# Designing a minibinder against a HIT domain protein

How can a small helical protein cover greasy side chains while also satisfying the charges and exposed backbone around them? That was the problem posed by this site on a HIT domain-containing protein from Streptomycetaceae, where aromatic strand residues lay beside polar loops. Every structure and binding outcome here was computed, and none was measured.

Target sequence: MIPDHPQSHSAHSPATSAWPADFTAHRIGAGCPMCRNDFDADDIGWGLLVRRGEVSNAYLWRSGQVRGYAVVIYTGRHVAEPTELDEGEAAAFWRDVLALGRAVEALYEPLKMNYLLLGNQIPHAHWHCVPRREAGTDPAPGGPLPFDALDLGRQDEEQLQADARALRRLLPPSGRPGVRR

Starting binder, 64 residues: MIEELDKKIEKFLKENDPEALEEYRKLKEELFSGNYNSKRANELRKKYPDEMELYYKMILYMLQ

A model of the two together, with the target as the first chain:
């Protein structure tokens, strides 16, 4: 089993959790799955690559009931906290996130965006960029997104691919030298 | 929760398609060894989209 998440016993509260066994090593970049993996293909399974930014890659998440859920993963080096970035790196990372956010806003016209920088399971800097919507189409309208209770049913594949193409057209070209659009 | 999803996927594949079970196990191993195989993931999804949705939920929890 790949995840080291402690198994909850049936007698415990669902809110009980623990840090992964490898957290300390991953925190300093040793064995970090985000450092070790080249998620550098148009379709990586869990998501669709929509931009190679200045210091990060942006992905449209494949699954879940939140159409337009996006993730931006820092690619420059291993940092666990955004405060480890110098001002130039931090500004570049934030520019990458904002470019994605503007594209998601343009395509989906959400009521509100949520931006979350967490990392309790994989301590490698990454943002969740989540469009939030009116009641009837949002899984928890007006409240925090209940990640553990989300019904992650399948999205229509043709629509998902069309969304990714639309985001790619709305996003600026790659932020990296020598990389094609 | 992650372990529960994984057991559900493994049980289904063991009962219905042992070759796909081996592919799923390779996919998991490749993620942590730094050899993540997007082609393997996409081929499994074509055959077993419901089980791969559970796997993607596991990955989403890893991103929390």
């Amino acid at each position: 089993m790949i995840p080291d998440h402690p198994q909850s016993h049936s007698a415990h509260s669902p809110a009980t959790s623990a840090w992964p066994a490898d957290f300390t090593a991953h925190r300093i970049g040793a064995g970090c799955p985000m450092c070790r993996n080249d998620f550098d293909a148009d379709d990586i399974g869990w998501g669709l690559l929509v931009r190679r930014g200045e210091v990060s890659n942006a992905y449209l998440w494949r699954s879940g009931q939140v159409r337009g859920y996006a993730v931006v993963i820092y690619t420059g080096r291993h940092v666990a906290e955004p405060t480890e970035l110098d001002e130039g790196e931090a500004a570049a990372f934030w520019r990458d996130v904002l470019a994605l956010g503007r594209a998601v806003e343009a395509l989906y016209e959400p009521l509100k965006m949520n931006y979350l920088l967490l990392g309790n399971q994989i301590p490698h800097a990454h943002w969740h960029c989540v469009p939030r919507r009116e009641a009837g189409t949002d899984p928890a309208p007006g409240g925090p997104l209940p990640f553990d209770a989300l019904d992650l049913g399948r999205q229509d594949e043709e629509q998902l691919q069309a969304d990714a193409r639309a985001l790619r057209r709305l996003l600026p070209p790659s932020g990296r030298p020598g990389v094609r659009r | 929760m992650i372990e529960e999803l994984d057991k559900k996927i493994e049980k289904f594949l063991k009962e219905n398609d042992p070759e796909a079970l081996e592919e799923y196990r390779k996919l998991k191993e490749e993620l942590f060894s730094g050899n993540y195989n997007s082609k393997r993931a996409n081929e499994l999804r074509k055959k077993y989209p419901d089980e791969m949705e559970l796997y993607y939920k596991m990955i989403l929890y890893m991103l929390q």

Target residues are always marked as such, and all others belong to the binder. Each step was made on the running best and compared with it.

## 1. L31F+E53S+K57A+L63M

L31 lay against target F39. In helix 4, E53 touched target S63 and R154, K57 hydrogen-bonded to the backbone of target L150, and L63 sat among target M34, W61, V71 and H126.

The combination was predicted to improve binding and became the running best. F31 added target P33, M63 reached target W46, and S53 bonded to the backbone of target G153, while A57 gave up the lysine's bond. Broader nonpolar contact may explain the gain.

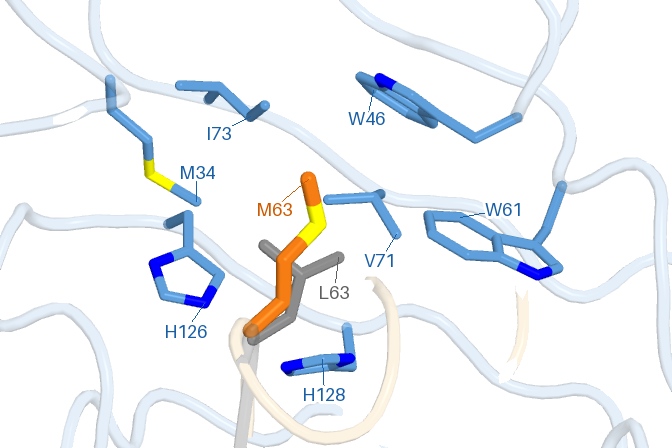
L63M is shown with target M34, W46, W61 and H126, with the old side chain gray, the new one orange and target residues blue. Each close-up shows one of several predicted models, with close polar atoms joined by dashes; the discussion ignores those that don't recur across predictions.

## 2. N35E+S53E+A57K+M63L

N35 bonded through its backbone to target N37, S53 bonded to target S63 and G153, A57 grazed target L152, and M63 touched target M34, W46 and W61.

The score was essentially unchanged, so the running best stood. E35 kept the backbone bond, and the three restored residues largely resumed their original contacts. Since F31 remained, it may have supplied much of the earlier gain, although N35E clouded the comparison.

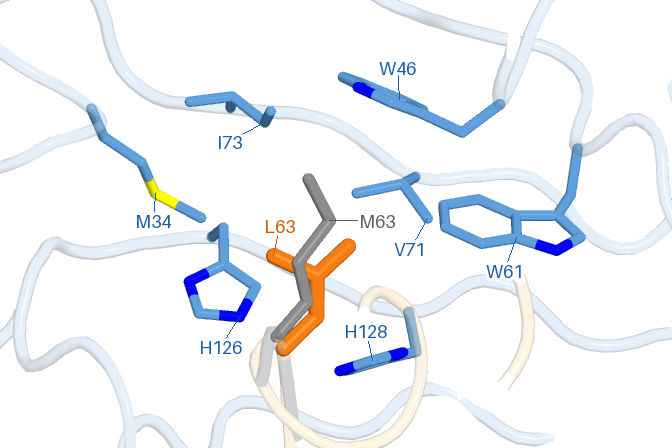
M63L is shown among target M34, W46, W61 and V71.

## 3. L5I+A57E+I59V+Y61S

L5 packed against target L152, and I59 against target W46 and W61. A57 and Y61 only brushed target L152 and Q121, respectively.

This variant was inferior by the score and was dropped. I5 lost steady contact, V59 kept both tryptophans, S61 remained marginal, and E57 bonded to target S63 while lying against target L152. Trading leucine packing for a carboxylate beside that greasy residue was a plausible cost.

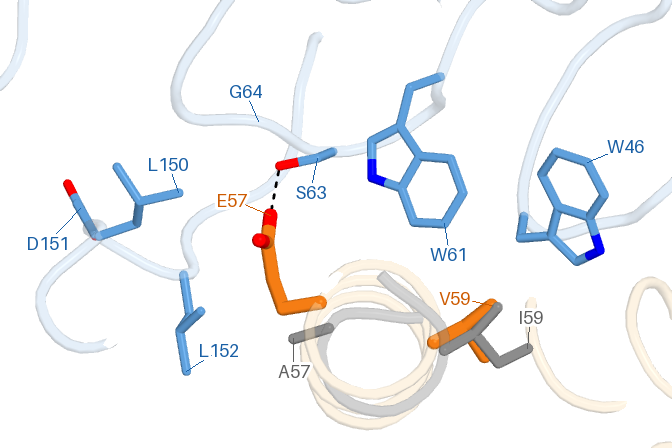
A57E and I59V appear with target W46, W61, S63 and L152.

## 4. E30Q+Y56S

E30 had little contact beyond a touch on target N37. Y56 spread over target G45, W46, R62 and S63, bonding to the glycine's backbone.

The pair was expected to help and was carried forward. Q30 stayed peripheral, whereas S56 touched target W46 and bonded through its backbone to target W61. A57 now packed against target L152, and M63 against target V71. Removing the bulky ring may have let helix 4 settle more snugly.

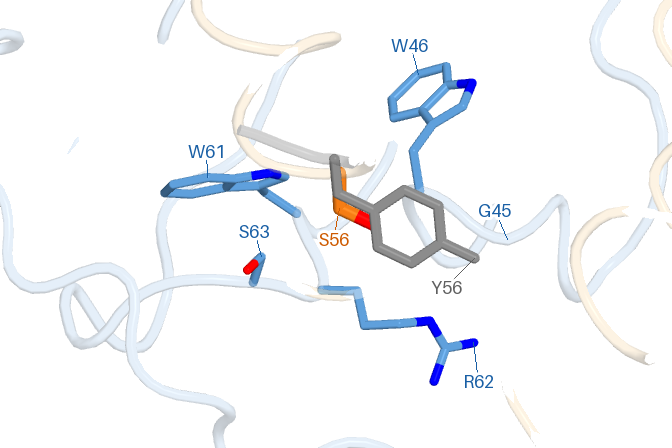
Y56S is drawn beside target G45, W46, W61, R62 and S63.

## 5. F31L+S56Y+A57K+M63L

F31 covered target P33, F39 and I122. S56 and M63 both met target W46, and A57 met target L152.

Restoring these starting residues was predicted to impair binding, and the running best was kept. L31 lost target P33 and I122, and L63 lost target M34 and W46. Y56 and K57 bonded to target backbone, but apparently could not make up for the lost packing.

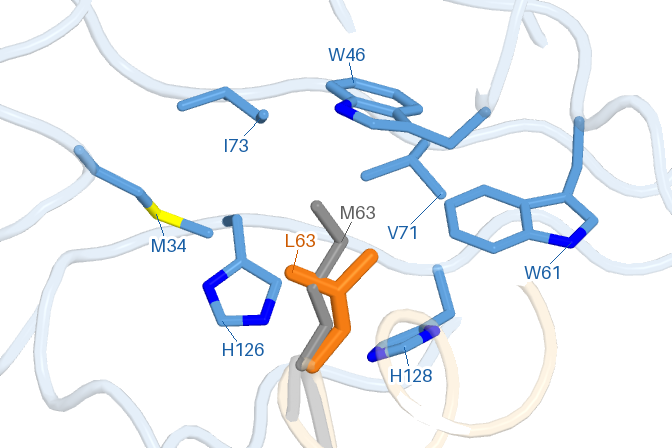
M63L is shown with target M34, W46, W61, V71 and H126.

## 6. R45E+E51F+A57K+M63L

R45, in helix 3, formed salt bridges with target D43 and E157, despite lying near target R62. E51 had no steady partner, A57 touched target L152, and M63 occupied the pocket around target W46.

The variant was far inferior by the score and was discarded. No reliable complex emerged. Because A57K and M63L had been tolerated in step 2, suspicion fell on the other two substitutions, especially a negative charge facing two carboxylates.

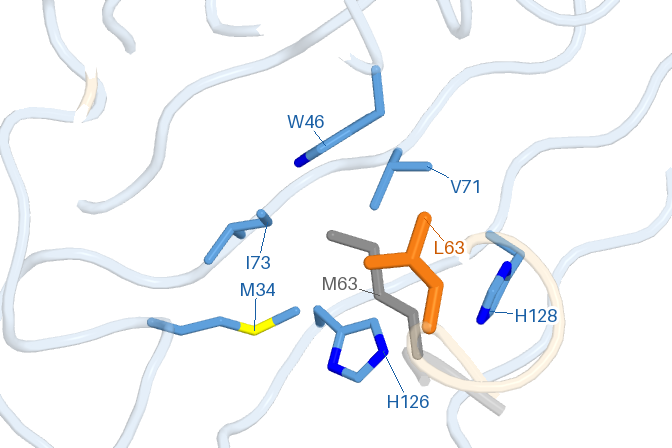
M63L is pictured with target M34, W46, V71 and H126.

## 7. F32M+I59V+Y61F+Q64L

F32 rested on target P33, and I59 on target W46. Y61 and Q64 both touched target F147, with Y61 also bonding to its backbone.

These substitutions were predicted to improve binding, giving a new running best. M32 and V59 kept their partners, while F61 exchanged the hydrogen bond for packing against target L152. L64 preserved the backbone bonds to target N120 and Q121. Less polar surroundings probably suited target F147, though no substitution was tested alone.

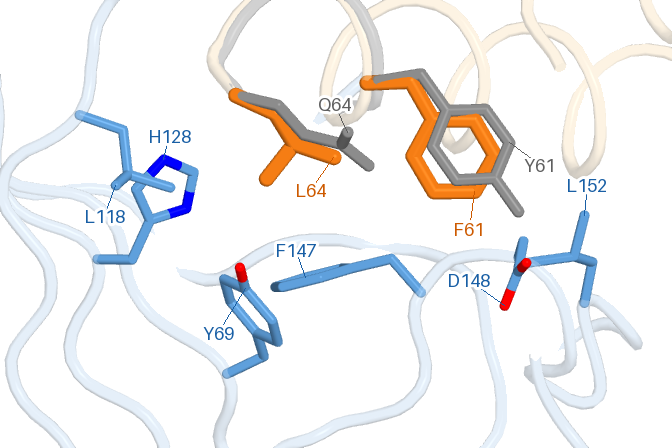
Q64L and Y61F are shown with target Y69, L118, F147 and L152.

## 8. G34S+R45D+S53L+L64A

G34 skimmed target R36 and N37, and R45 held its salt bridges. S53 bonded to target S63 and L152, and L64 packed against target F147.

The set was expected to hurt badly and was not kept. No dependable binding arrangement was found. Charge reversal at position 45 was again a suspect, but shortening L64 or crowding position 53 could also have mattered.

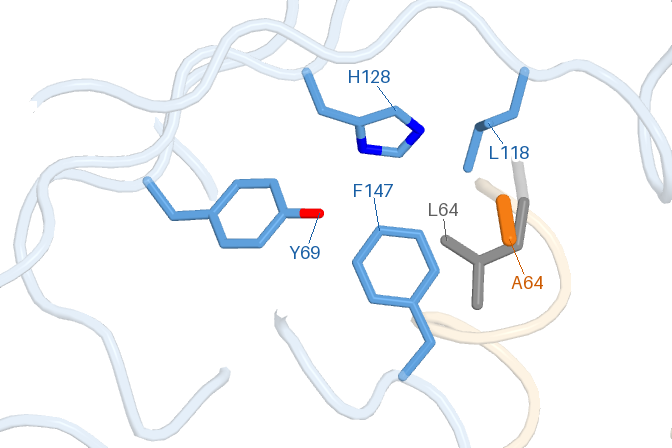
L64A appears beside target Y69, L118, H128 and F147.

## 9. F31M+S33K+A57L+F61Y

F31 touched target P33, F39 and I122, while the S33 backbone bonded to target R36. A57 and F61 shared target L152.

A large impairment of binding was predicted, and the running best stayed. M31 and K33 scarcely reached the target, and nearby Y36 and S38 lost contacts too. L57 added target W61, while Y61 lost target L152. The pattern suggested that helix 2 had loosened, perhaps through losing the ring or placing lysine near target R36.

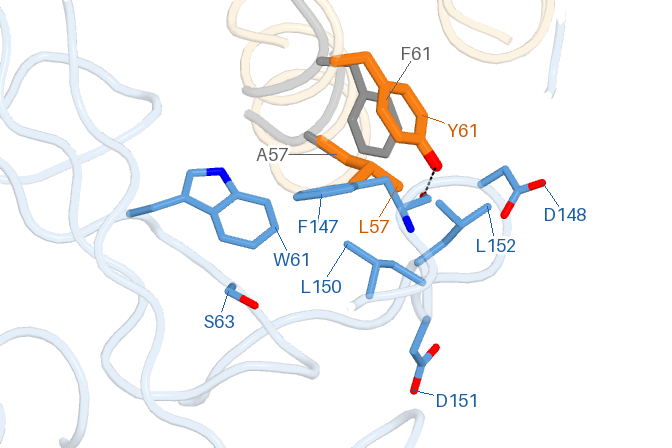
A57L and F61Y are drawn with target W61, S63, F147 and L152.

## 10. M32F+R45M+M62L+L64I

M32 touched target P33, and R45 paired with target D43 and E157. M62 made a backbone bond with target I122, and L64 lay against target F147.

By the score this design was inferior, so it was set aside. F32 and I64 kept the same partners, but M45 could not form salt bridges and L62 lost the backbone bond. Those polar losses offered the likeliest explanation.

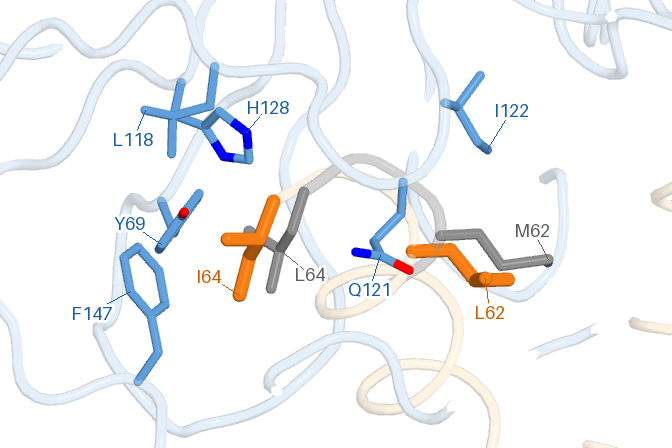
L64I and M62L are shown near target Q121, I122 and F147.

## 11. S33E+G34L+S56I+L64Y

S33 and G34 lay by target R36. S56 sat against target W46 and bonded to target G45, while L64 touched target F147.

Binding was predicted to suffer greatly, and the variant was dropped. Without a trustworthy model of the complex, the cause stayed uncertain. All four side chains grew, so crowding was possible, as was strain from replacing a flexible loop glycine.

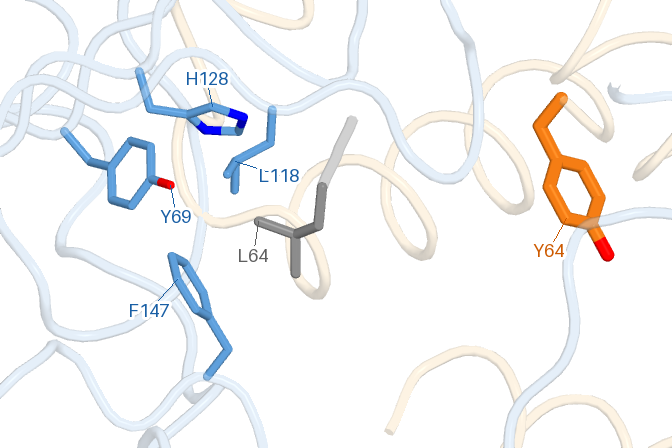
L64Y, with the variant laid onto the earlier design's pose, is shown by target Y69, L118 and F147.

## 12. M1S+L5N+N35D+S53A

M1 packed against target F147 and D148, and L5 against target L152. N35 brushed target N37, and S53 bonded to target S63 and L152.

These changes were expected to hurt and were not adopted. S1 and N5 lost steady contact, D35 gained a backbone bond to target N37, and A53 kept only its packing on target R154. S56, A57 and M62 also lost hydrogen bonds. Stripping both greasy contacts and a hydroxyl may have unsettled helix 4.

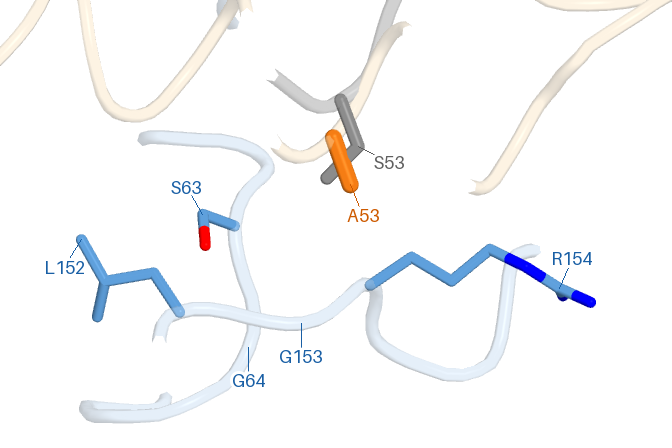
S53A is pictured with target S63, L152, G153 and R154.

## 13. S33N+M63F

S33 bonded through its backbone to target R36, and M63 nestled among target M34, W46, V71 and H126.

Predicted binding stayed about level, leaving the running best in place. N33 kept the bond, and F63 additionally reached target I73 and I122, but A57 and M62 lost backbone bonds. The pocket seemed to accept a ring, with the extra packing perhaps offset by those losses.

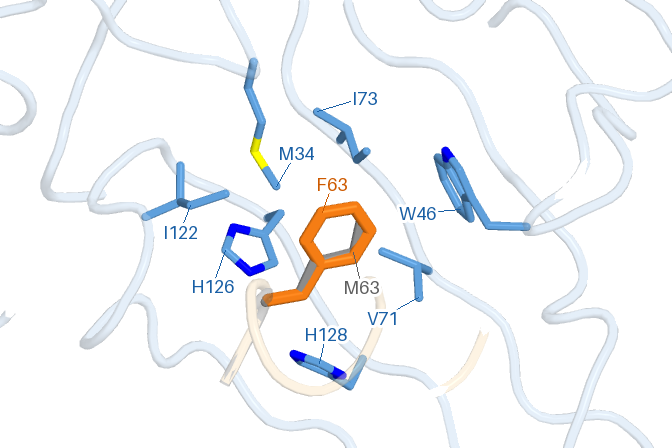
M63F is shown among target M34, W46, V71, I73, I122 and H126.

## 14. M1H+S33Y+A57N+M62V

M1 touched target F147 and D148, and A57 packed against target L152. The backbones of S33, A57 and M62 bonded to target R36, S63 and I122, respectively.

The result was inferior by the score and was discarded. H1 made only glancing contact, Y33 kept its bond, and N57 left target L152 while meeting target W61 and S63. V62 touched target I122 without the backbone bond. Poorer cover of target F147 and L152 may have contributed.

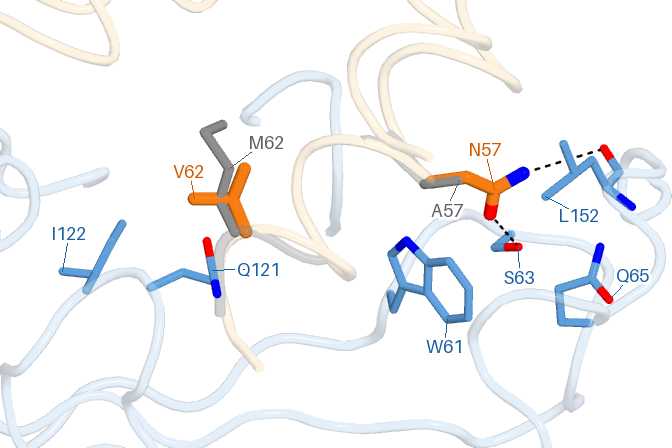
A57N and M62V appear with target W61, S63, I122 and L152.

## 15. P49V+S56T+M63R+L64A

P49 rested on target R154, S56 on target W46, M63 in the largely nonpolar pocket, and L64 against target F147.

This combination was expected to hurt severely and was rejected. The complex could not be modelled with confidence. Burying arginine's charge was a likely penalty, though the other substitutions could have shared the blame.

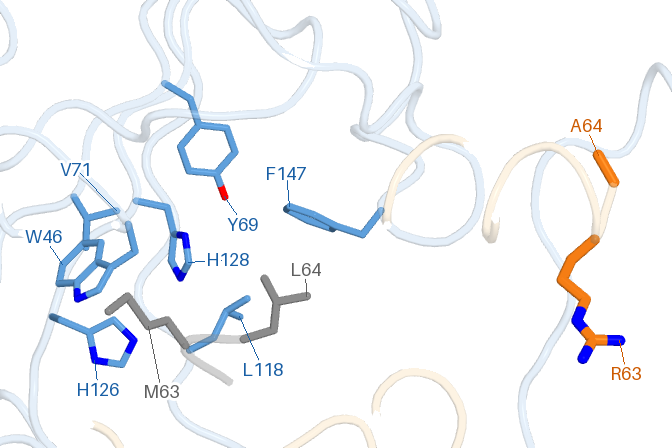
M63R and L64A, with the variant laid onto the earlier design's pose, are drawn with target W46, V71, H126 and F147.

## What the predictions favored

The overall best was the step 7 design, which carried the substitutions of steps 1, 4 and 7. It was far superior to the start by the score, with a confidently predicted interface.

Final binder: MIEELDKKIEKFLKENDPEALEEYRKLKEQFMSGNYNSKRANELRKKYPDEMSLYSAMVLFMML

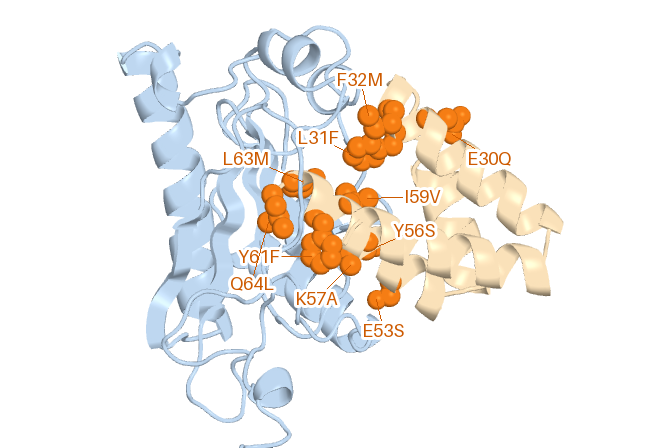
The whole final complex is shown with the target pale blue, the binder pale orange and the side chains that differ from the start as orange spheres.

Because substitutions came in groups, each preference remained an inference. The predictions favored an aromatic ring at binder position 31, against target P33 and F39, and a sizeable nonpolar residue at 63, where methionine, leucine and phenylalanine were all tolerated. They favored greasy side chains at 1, 5, 61 and 64 around target F147 and L152, and small residues at 53, 56 and 57, where helix 4 approached the target's backbone.

The favored polar anchors were R45, facing target D43 and E157, and backbone hydrogen bonds from residues 62 to 64. The predictions argued against acids at 45, a charge at 63, bulk at 34 or 56, and alanine or tyrosine at 64.